# Shaping a minibinder against a DUF3168 protein

The target was a DUF3168 domain-containing protein, and the sequence used here may represent just one domain of it. Its binding site spread across several β-strands, their neighbouring loops and the start of a helix.

Target sequence: MAISNLRTGLKNNLATISGLRVVETLPDVVNPPMAMIGIERVQYNKQNNRSMAEYTFKVTVVLGRVSERSAQQAMDVYIAPGSGSIKYAIESDRTLGGYAFDVFVAETTAIGAVSINALDYYSAEFSVQVFAS

The binder had 65 residues, arranged as a short strand followed by two helices.

Starting binder: NNDDFKEREIDVNRIFIRMLALIGQLEEAKKKGDKKKMKEVKKQMEELKKFYKELEEEAEEIVKQ

Folding the sequences together gives this model.
């Protein structure tokens, strides 16, 4: 319940990016551009106030084929810090719809390409830190 | 003073990419009419879905504790 609510908040924030398909769990179609949200790690400390934990989500984006200029341009926008980026969208409501105390995109990794059915697509991973109960 | 903290780490990105690969293989098999390949790929997709669901349920149970 707690993790699924946070995932929904992340989806709603990411959905502000026009043209991006956002899935909260496993995809059922290859339809770039798409973002997939998964829980990667939960950290909490018994000595701290029991009302807070730190969640690490990984947002994996798969954009268009590397042969397309529009896909390269979209990648540049997505990994930047400004308007239209993944970071900007995720941080646009730092409460994730009221389920979190705070959220931020800590880093972007694995910037490059992935091969799906012998075709190469631009891809990147975003490490997202969430503080919530 | 910090006590033990619980930490669970899942390589979720590899699971996502694996599922996309299987979806692509299914689409190719459908275009070719290869029913044997379609069955094989669908089975692998269902196994991965079950595996991922179990991981998510485990993570939610840990958070509840």
């Amino acid at each position: 319940m707690a993790i699924s609510n946070l995932r929904t908040g992340l989806k709603n924030n990411l959905a502000t990016i026009s043209g991006l398909r956002v899935v909260e769990t496993l995809p059922d179609v290859v339809n770039p551009p798409m973002a997939m949200i998964g829980i990667e790690r939960v950290q909490y400390n018994k000595q701290n106030n029991r009302s807070m934990a730190e969640y690490t989500f990984k947002v994996t984006v798969v954009l268009g084929r590397v042969s397309e200029r529009s896909a390269q341009q979209a990648m540049d926008v997505y990994i930047a810090p400004g308007s239209g980026s993944i970071k900007y969208a995720i941080e646009s409501d730092r409460t994730l719809g009221g389920y979190a105390f705070d959220v931020f995109v800590a880093e972007t990794t694995a910037i490059g390409a992935v091969s799906i059915n012998a075709l190469d697509y631009y891809s990147a991973e975003f490490s997202v830190q969430v503080f919530a109960s | 003073n910090n006590d033990d903290f619980k930490e669970r780490e899942i390589d979720v990105n590899r699971i996502f990419i694996r599922m996309l690969a299987l979806i692509g293989q299914l689409e190719e098999a459908k275009k070719k009419g290869d029913k044997k390949k379609m069955k094989e790929v669908k089975k692998q997709m269902e196994e991965l879905k079950k595996f991922y669901k179990e991981l998510e349920e485990e993570a939610e149970e840990i958070v509840k504790q």

All structures and effects on binding described here came from computation, not measurement. Each mutant was made from the current lead, initially the starting binder, and compared with it.

## The two helices

The first mutation was L20→M, in the binder's first helix, where leucine nestled among target residues P27, V30, M34, M36 and I116. In predicted binding, it was neither a gain nor a loss. Methionine kept the target's V30 and I116 and reached V62 but let go of the rest, perhaps an even trade of hydrophobic contacts. Like every tie, it was not carried forward.

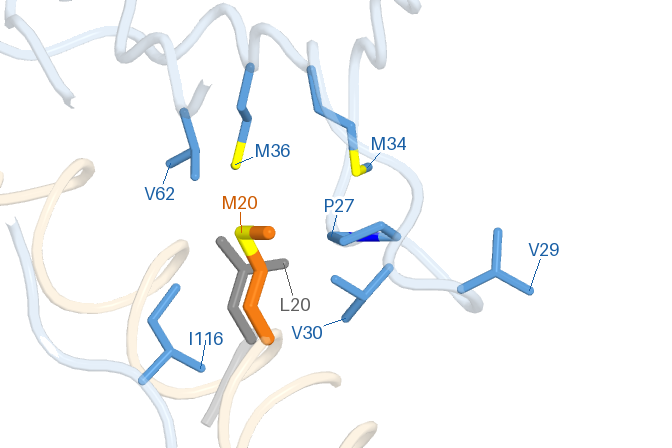
L20→M, with the old side chain in gray, the new one in orange and target residues, including V30, V62 and I116, in blue. In every panel, a dashed line is a polar contact in that particular model; a bond that most other predictions lack is treated as absent in the text.

N2→Q and F5→Q changed the binder's N-terminal end, where N2 grazed target N45 and F5 rested on target Q43. Against the target, the pair made for an essentially unchanged binder in the prediction. Neither glutamine held a steady contact, suggesting that the original contacts mattered little.

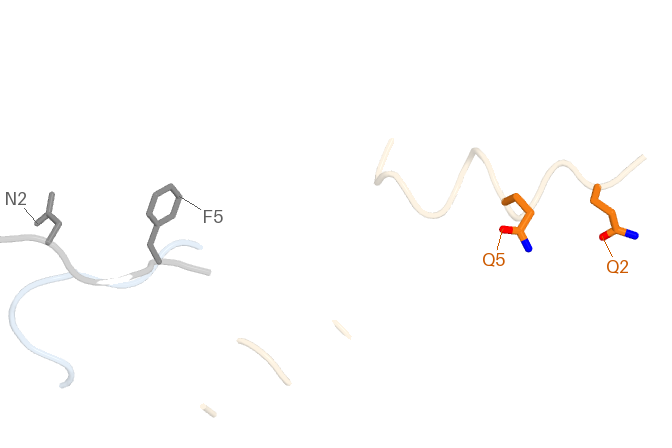
N2→Q and F5→Q, with the old binder laid onto the new pose.

Y52→I replaced a tyrosine in the binder's second helix that leaned on target L26. The change did not appreciably alter computed affinity. Isoleucine still reached L26, although the binder shifted and its N13 lost a hydrogen bond to target T60. The aromatic ring appeared dispensable.

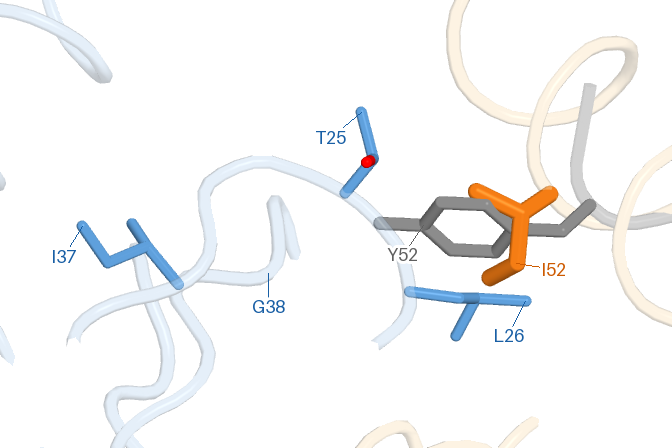
Y52→I beside target T25, L26, I37 and G38.

F16→N removed a ring in the binder's first helix that lay across target L26, M36, I37 and G38. The variant's predicted affinity came out behind the current lead's. Asparagine touched only target T25. Glycine has no side chain, so the surface at G38 leaves room for a broad ring, which a small polar amide probably could not replace.

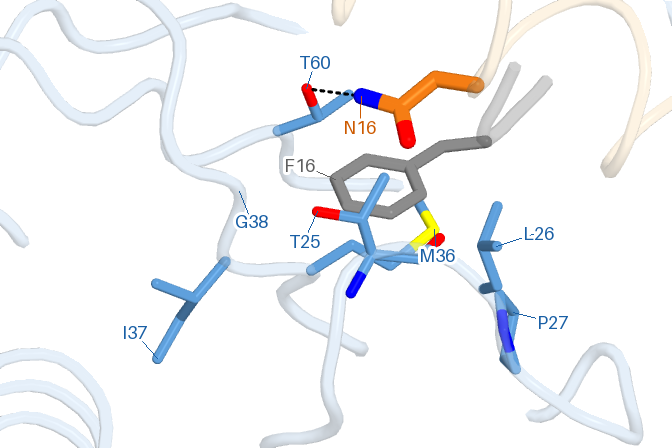
F16→N with target residues including T25, L26, M36 and G38.

I23→Y and E56→T altered both binder helices. I23 had sat against the target loop from P27 to V30, while E56 formed a salt bridge with target R7. In terms of modelled binding, this was a step backward. The mutant could not be placed reliably on the target, so contacts cannot explain the result, and neither mutation can be singled out.

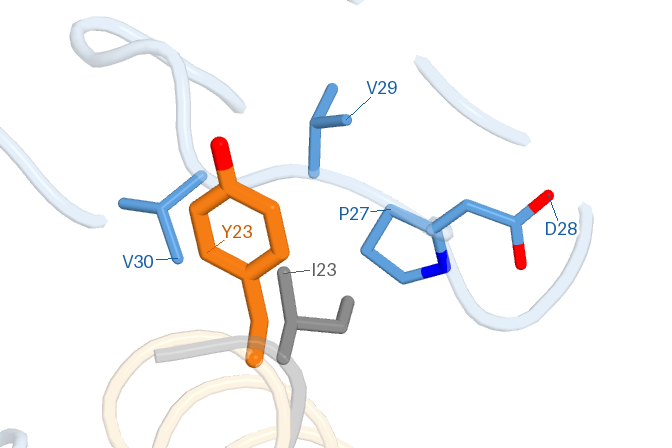
I23→Y with target P27, D28, V29 and V30.

## The N-terminal strand

N2→Q returned alongside F5→Y, again at the binder positions that brushed target N45 and lay against target Q43. The combination made for a binder predicted to be about as good as before. Q2 still skimmed N45, tyrosine moved to target K46, and binder E7 took over at Q43, a reshuffle with no apparent benefit.

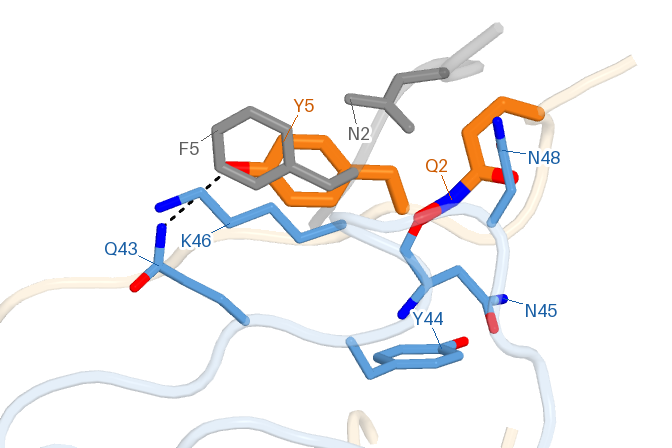
N2→Q and F5→Y near target Q43, N45 and K46, with the old binder superimposed on the new pose.

D3→E and F5→N replaced a binder aspartate that only just reached target N45 and the ring on target Q43. These changes left expected affinity about where it was. Neither new residue settled on the target, consistent with a loosely attached end.

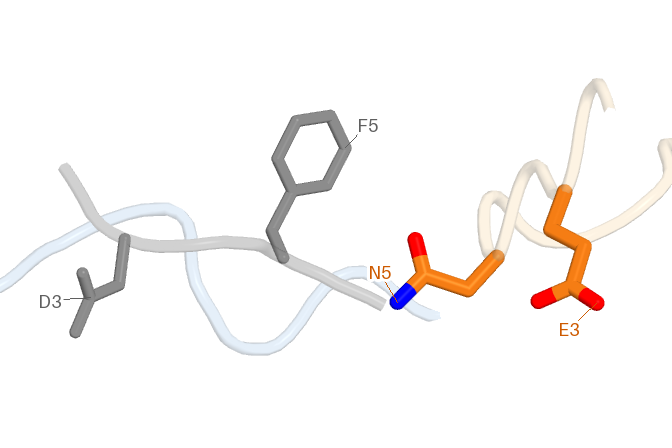
D3→E and F5→N, with the old binder laid onto the new pose.

F5→Q then came alone, removing the same ring from target Q43. Set against the current lead, its computed affinity came out roughly even. Glutamine found no lasting partner. With aromatic and polar replacements faring alike, binder position 5 seemed to contribute little at this stage.

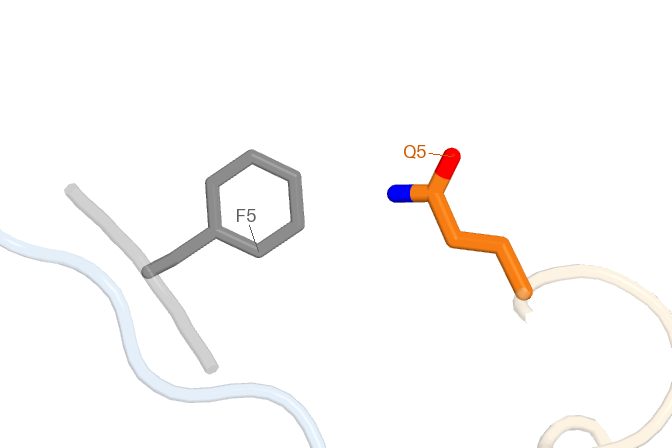
F5→Q, with the old binder superimposed on the new pose.

D4→W put a large ring at a binder position with no stable target contact. For predicted binding, it was neither an advance nor a setback. Tryptophan lay against target E40, R41 and V42, and binder E9 no longer sat near the like-charged E40. Both changes look helpful, so the contacts do not explain the tie.

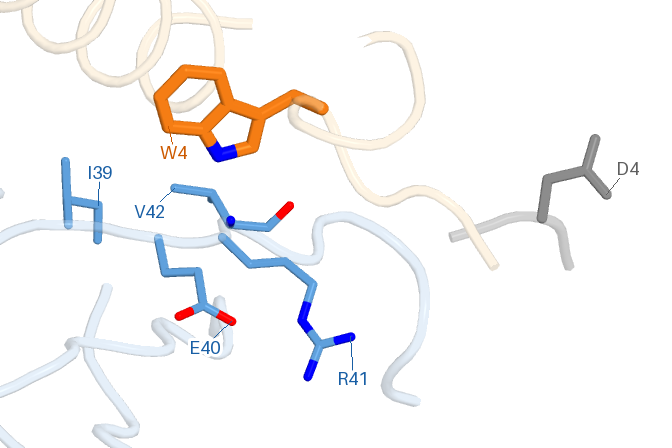
D4→W near target E40, R41 and V42, with the old binder laid onto the new pose.

## The helical face and its margins

G24→S and V63→Y came together. Binder G24 lightly touched target V30 and N117, while V63 sat among target I3, V42 and Y55. The modelled result was an essentially unchanged binder. Serine hydrogen-bonded to N117, and Y63 met target A2, A53, Y55 and S133, with hydrogen bonds to Y44 and S133. These new bonds may only have repaid the cost of displacing water.

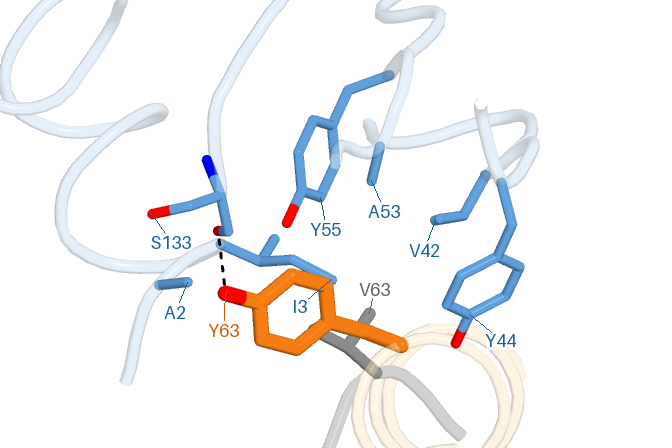
V63→Y among target residues including A2, Y44, Y55 and S133.

E7→T changed a binder strand residue with no persistent contact. With it came N13→T, where asparagine touched target K58 and E125 and hydrogen-bonded to T60 and E125. Together they increased predicted affinity, and the mutant became the current lead. Binder T7 stayed unengaged, while T13 kept the T60 bond and fitted against T60 and E125. Threonine suits strands and offers both a hydroxyl and a methyl group for packing, so either mutation could have helped.

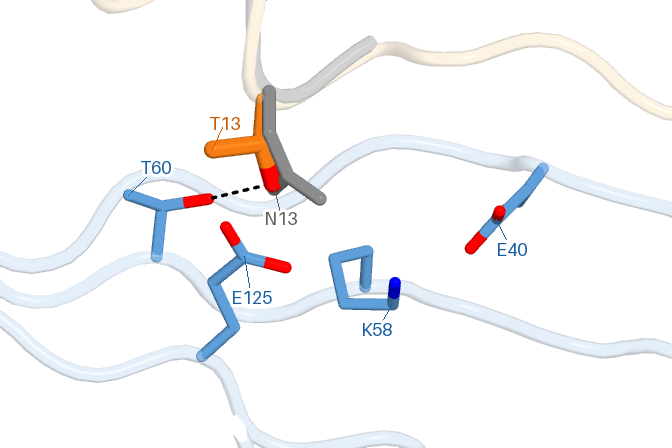
N13→T with target E40, K58, T60 and E125.

K6→R and I23→V followed, replacing a binder lysine that grazed target V42 and the isoleucine on the target's P27–V30 loop. This variant's computed affinity came out ahead, and both mutations were kept. Arginine lay against target R41, valine held D28 through V30 without P27, and binder Q25 gained a hydrogen bond to target N117. The smaller valine may have let the helix settle, though its effect was not isolated.

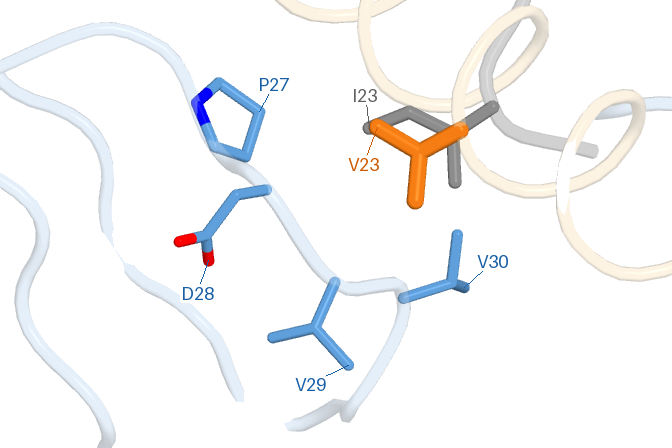
I23→V against target P27, D28, V29 and V30.

T13→S and M19→Q both fell in the binder's first helix, where T13 met target T60 and E125, and M19 covered target L26 and P27. In predicted binding, the pair was neither a gain nor a loss. Serine preserved threonine's contacts, including the hydrogen bond, and glutamine preserved methionine's while bonding to the P27 backbone. That continuity probably explains the tie.

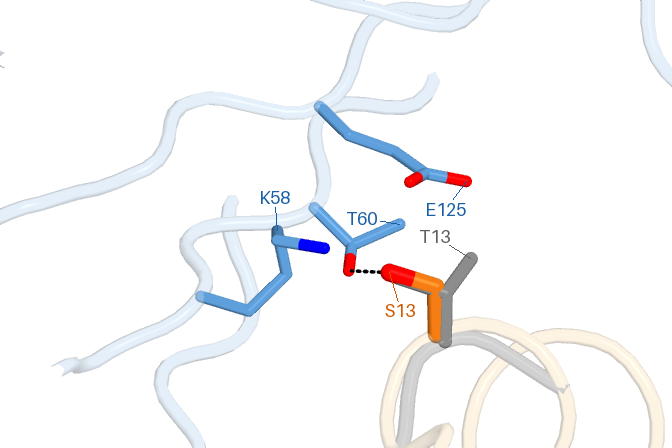
T13→S with target K58, T60 and E125.

D3→P was paired with F16→M. Binder D3 now skimmed target Y44 and K46, while F16 still covered target L26, M36, I37 and G38. The mutations made for a worse binder in the prediction. Proline touched target N45, methionine reached only L26 and M36, and binder A21 and Q25 lost their hydrogen bonds to target N117. Given F16→N, the missing ring is a plausible cause, but proline may have contributed.

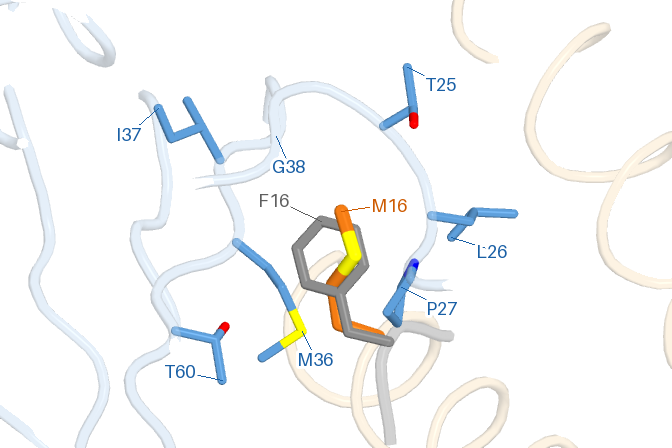
F16→M with target residues including L26, M36, I37 and G38.

## Along the target's strands

R8→F replaced an arginine in the binder's strand that made only glancing contact with target E40. The change greatly increased predicted affinity, and this mutant became the current lead. F8 rested on target V42 and formed a backbone-to-backbone hydrogen bond with it. Further along, binder D4 met target Y44 and paired with the K46 backbone, and binder D3 reached target Q47, although binder V63 lost target I3. A strand-friendly ring on a hydrophobic neighbour probably helped the two strands zip together.

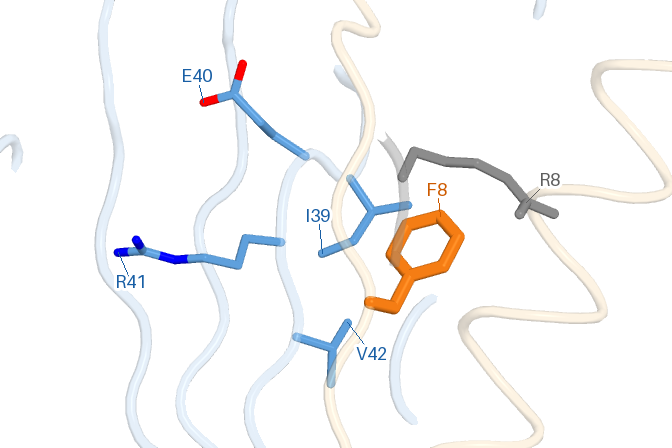
R8→F near target E40, R41 and V42, with the old binder laid onto the new pose.

I17→N put an amide in the binder's first helix, where isoleucine had touched target V114. Its modelled affinity came out behind the current lead's. Asparagine held no steady contact, and the strand contacts rearranged, with binder F8 no longer nestling against target V42. A polar side chain was probably a poor partner for the greasy V114.

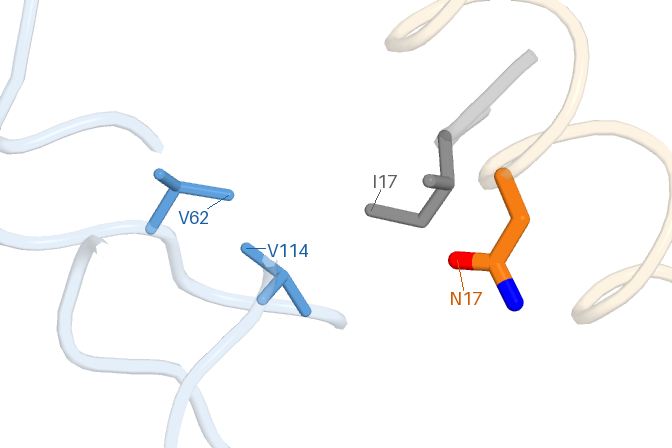
I17→N beside target V62 and V114.

V12→S changed the start of that helix, where valine fitted against target G38, I39, E40 and K58. In terms of predicted binding, it was a large step backward. Serine retained only G38, and binder D4 lost its packing and R6 its backbone hydrogen bond with target Y44. Despite some new contacts elsewhere, this suggests that valine's bulk had braced the junction between helix and strand.

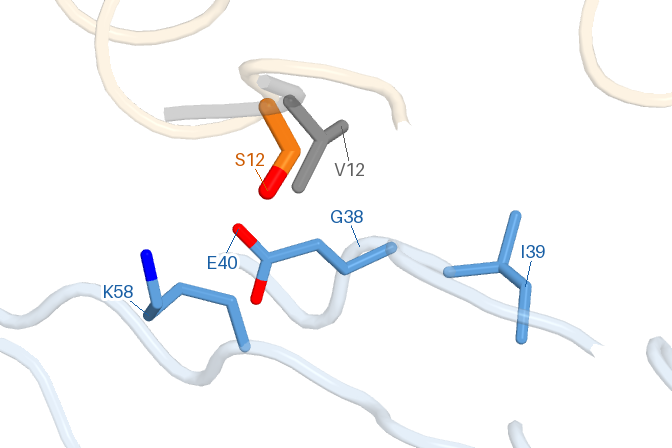
V12→S with target G38, I39, E40 and K58.

## The whole interface

The best design carried K6→R, E7→T, R8→F, N13→T and I23→V. It was predicted to bind far better than the starting binder, with a confidently modelled interface.

Final binder: NNDDFRTFEIDVTRIFIRMLALVGQLEEAKKKGDKKKMKEVKKQMEELKKFYKELEEEAEEIVKQ

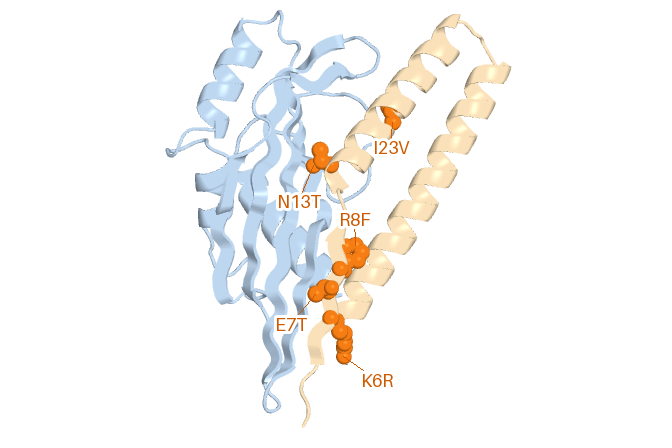
The final complex, with the target in pale blue, the binder in pale orange and side chains that differ from the start as orange spheres.

The predictions favored a binder strand paired with the target's backbone at E40, V42, Y44 and K46, with phenylalanine at binder position 8 resting on V42. They also favored a hydrophobic face on the first helix: valine at 12 beside target G38 and I39, an aromatic ring at 16 over target L26 and M36 to G38, and isoleucine at 17 against target V114. Threonine at binder position 13, bonded to target T60, and valine at 23, on the target's D28–V30 loop, each belonged to a favorable pair. Binder positions 20 and 52 accepted another hydrophobic side chain, and position 5 was tolerant in the starting design.

The predictions argued against small polar residues at binder positions 12, 16 and 17, and against combining tyrosine at 23 with loss of the E56 salt bridge to target R7. Extra contacts alone were no guarantee of a gain. The favored binder kept the target's hydrophobic patches covered and its own strand paired.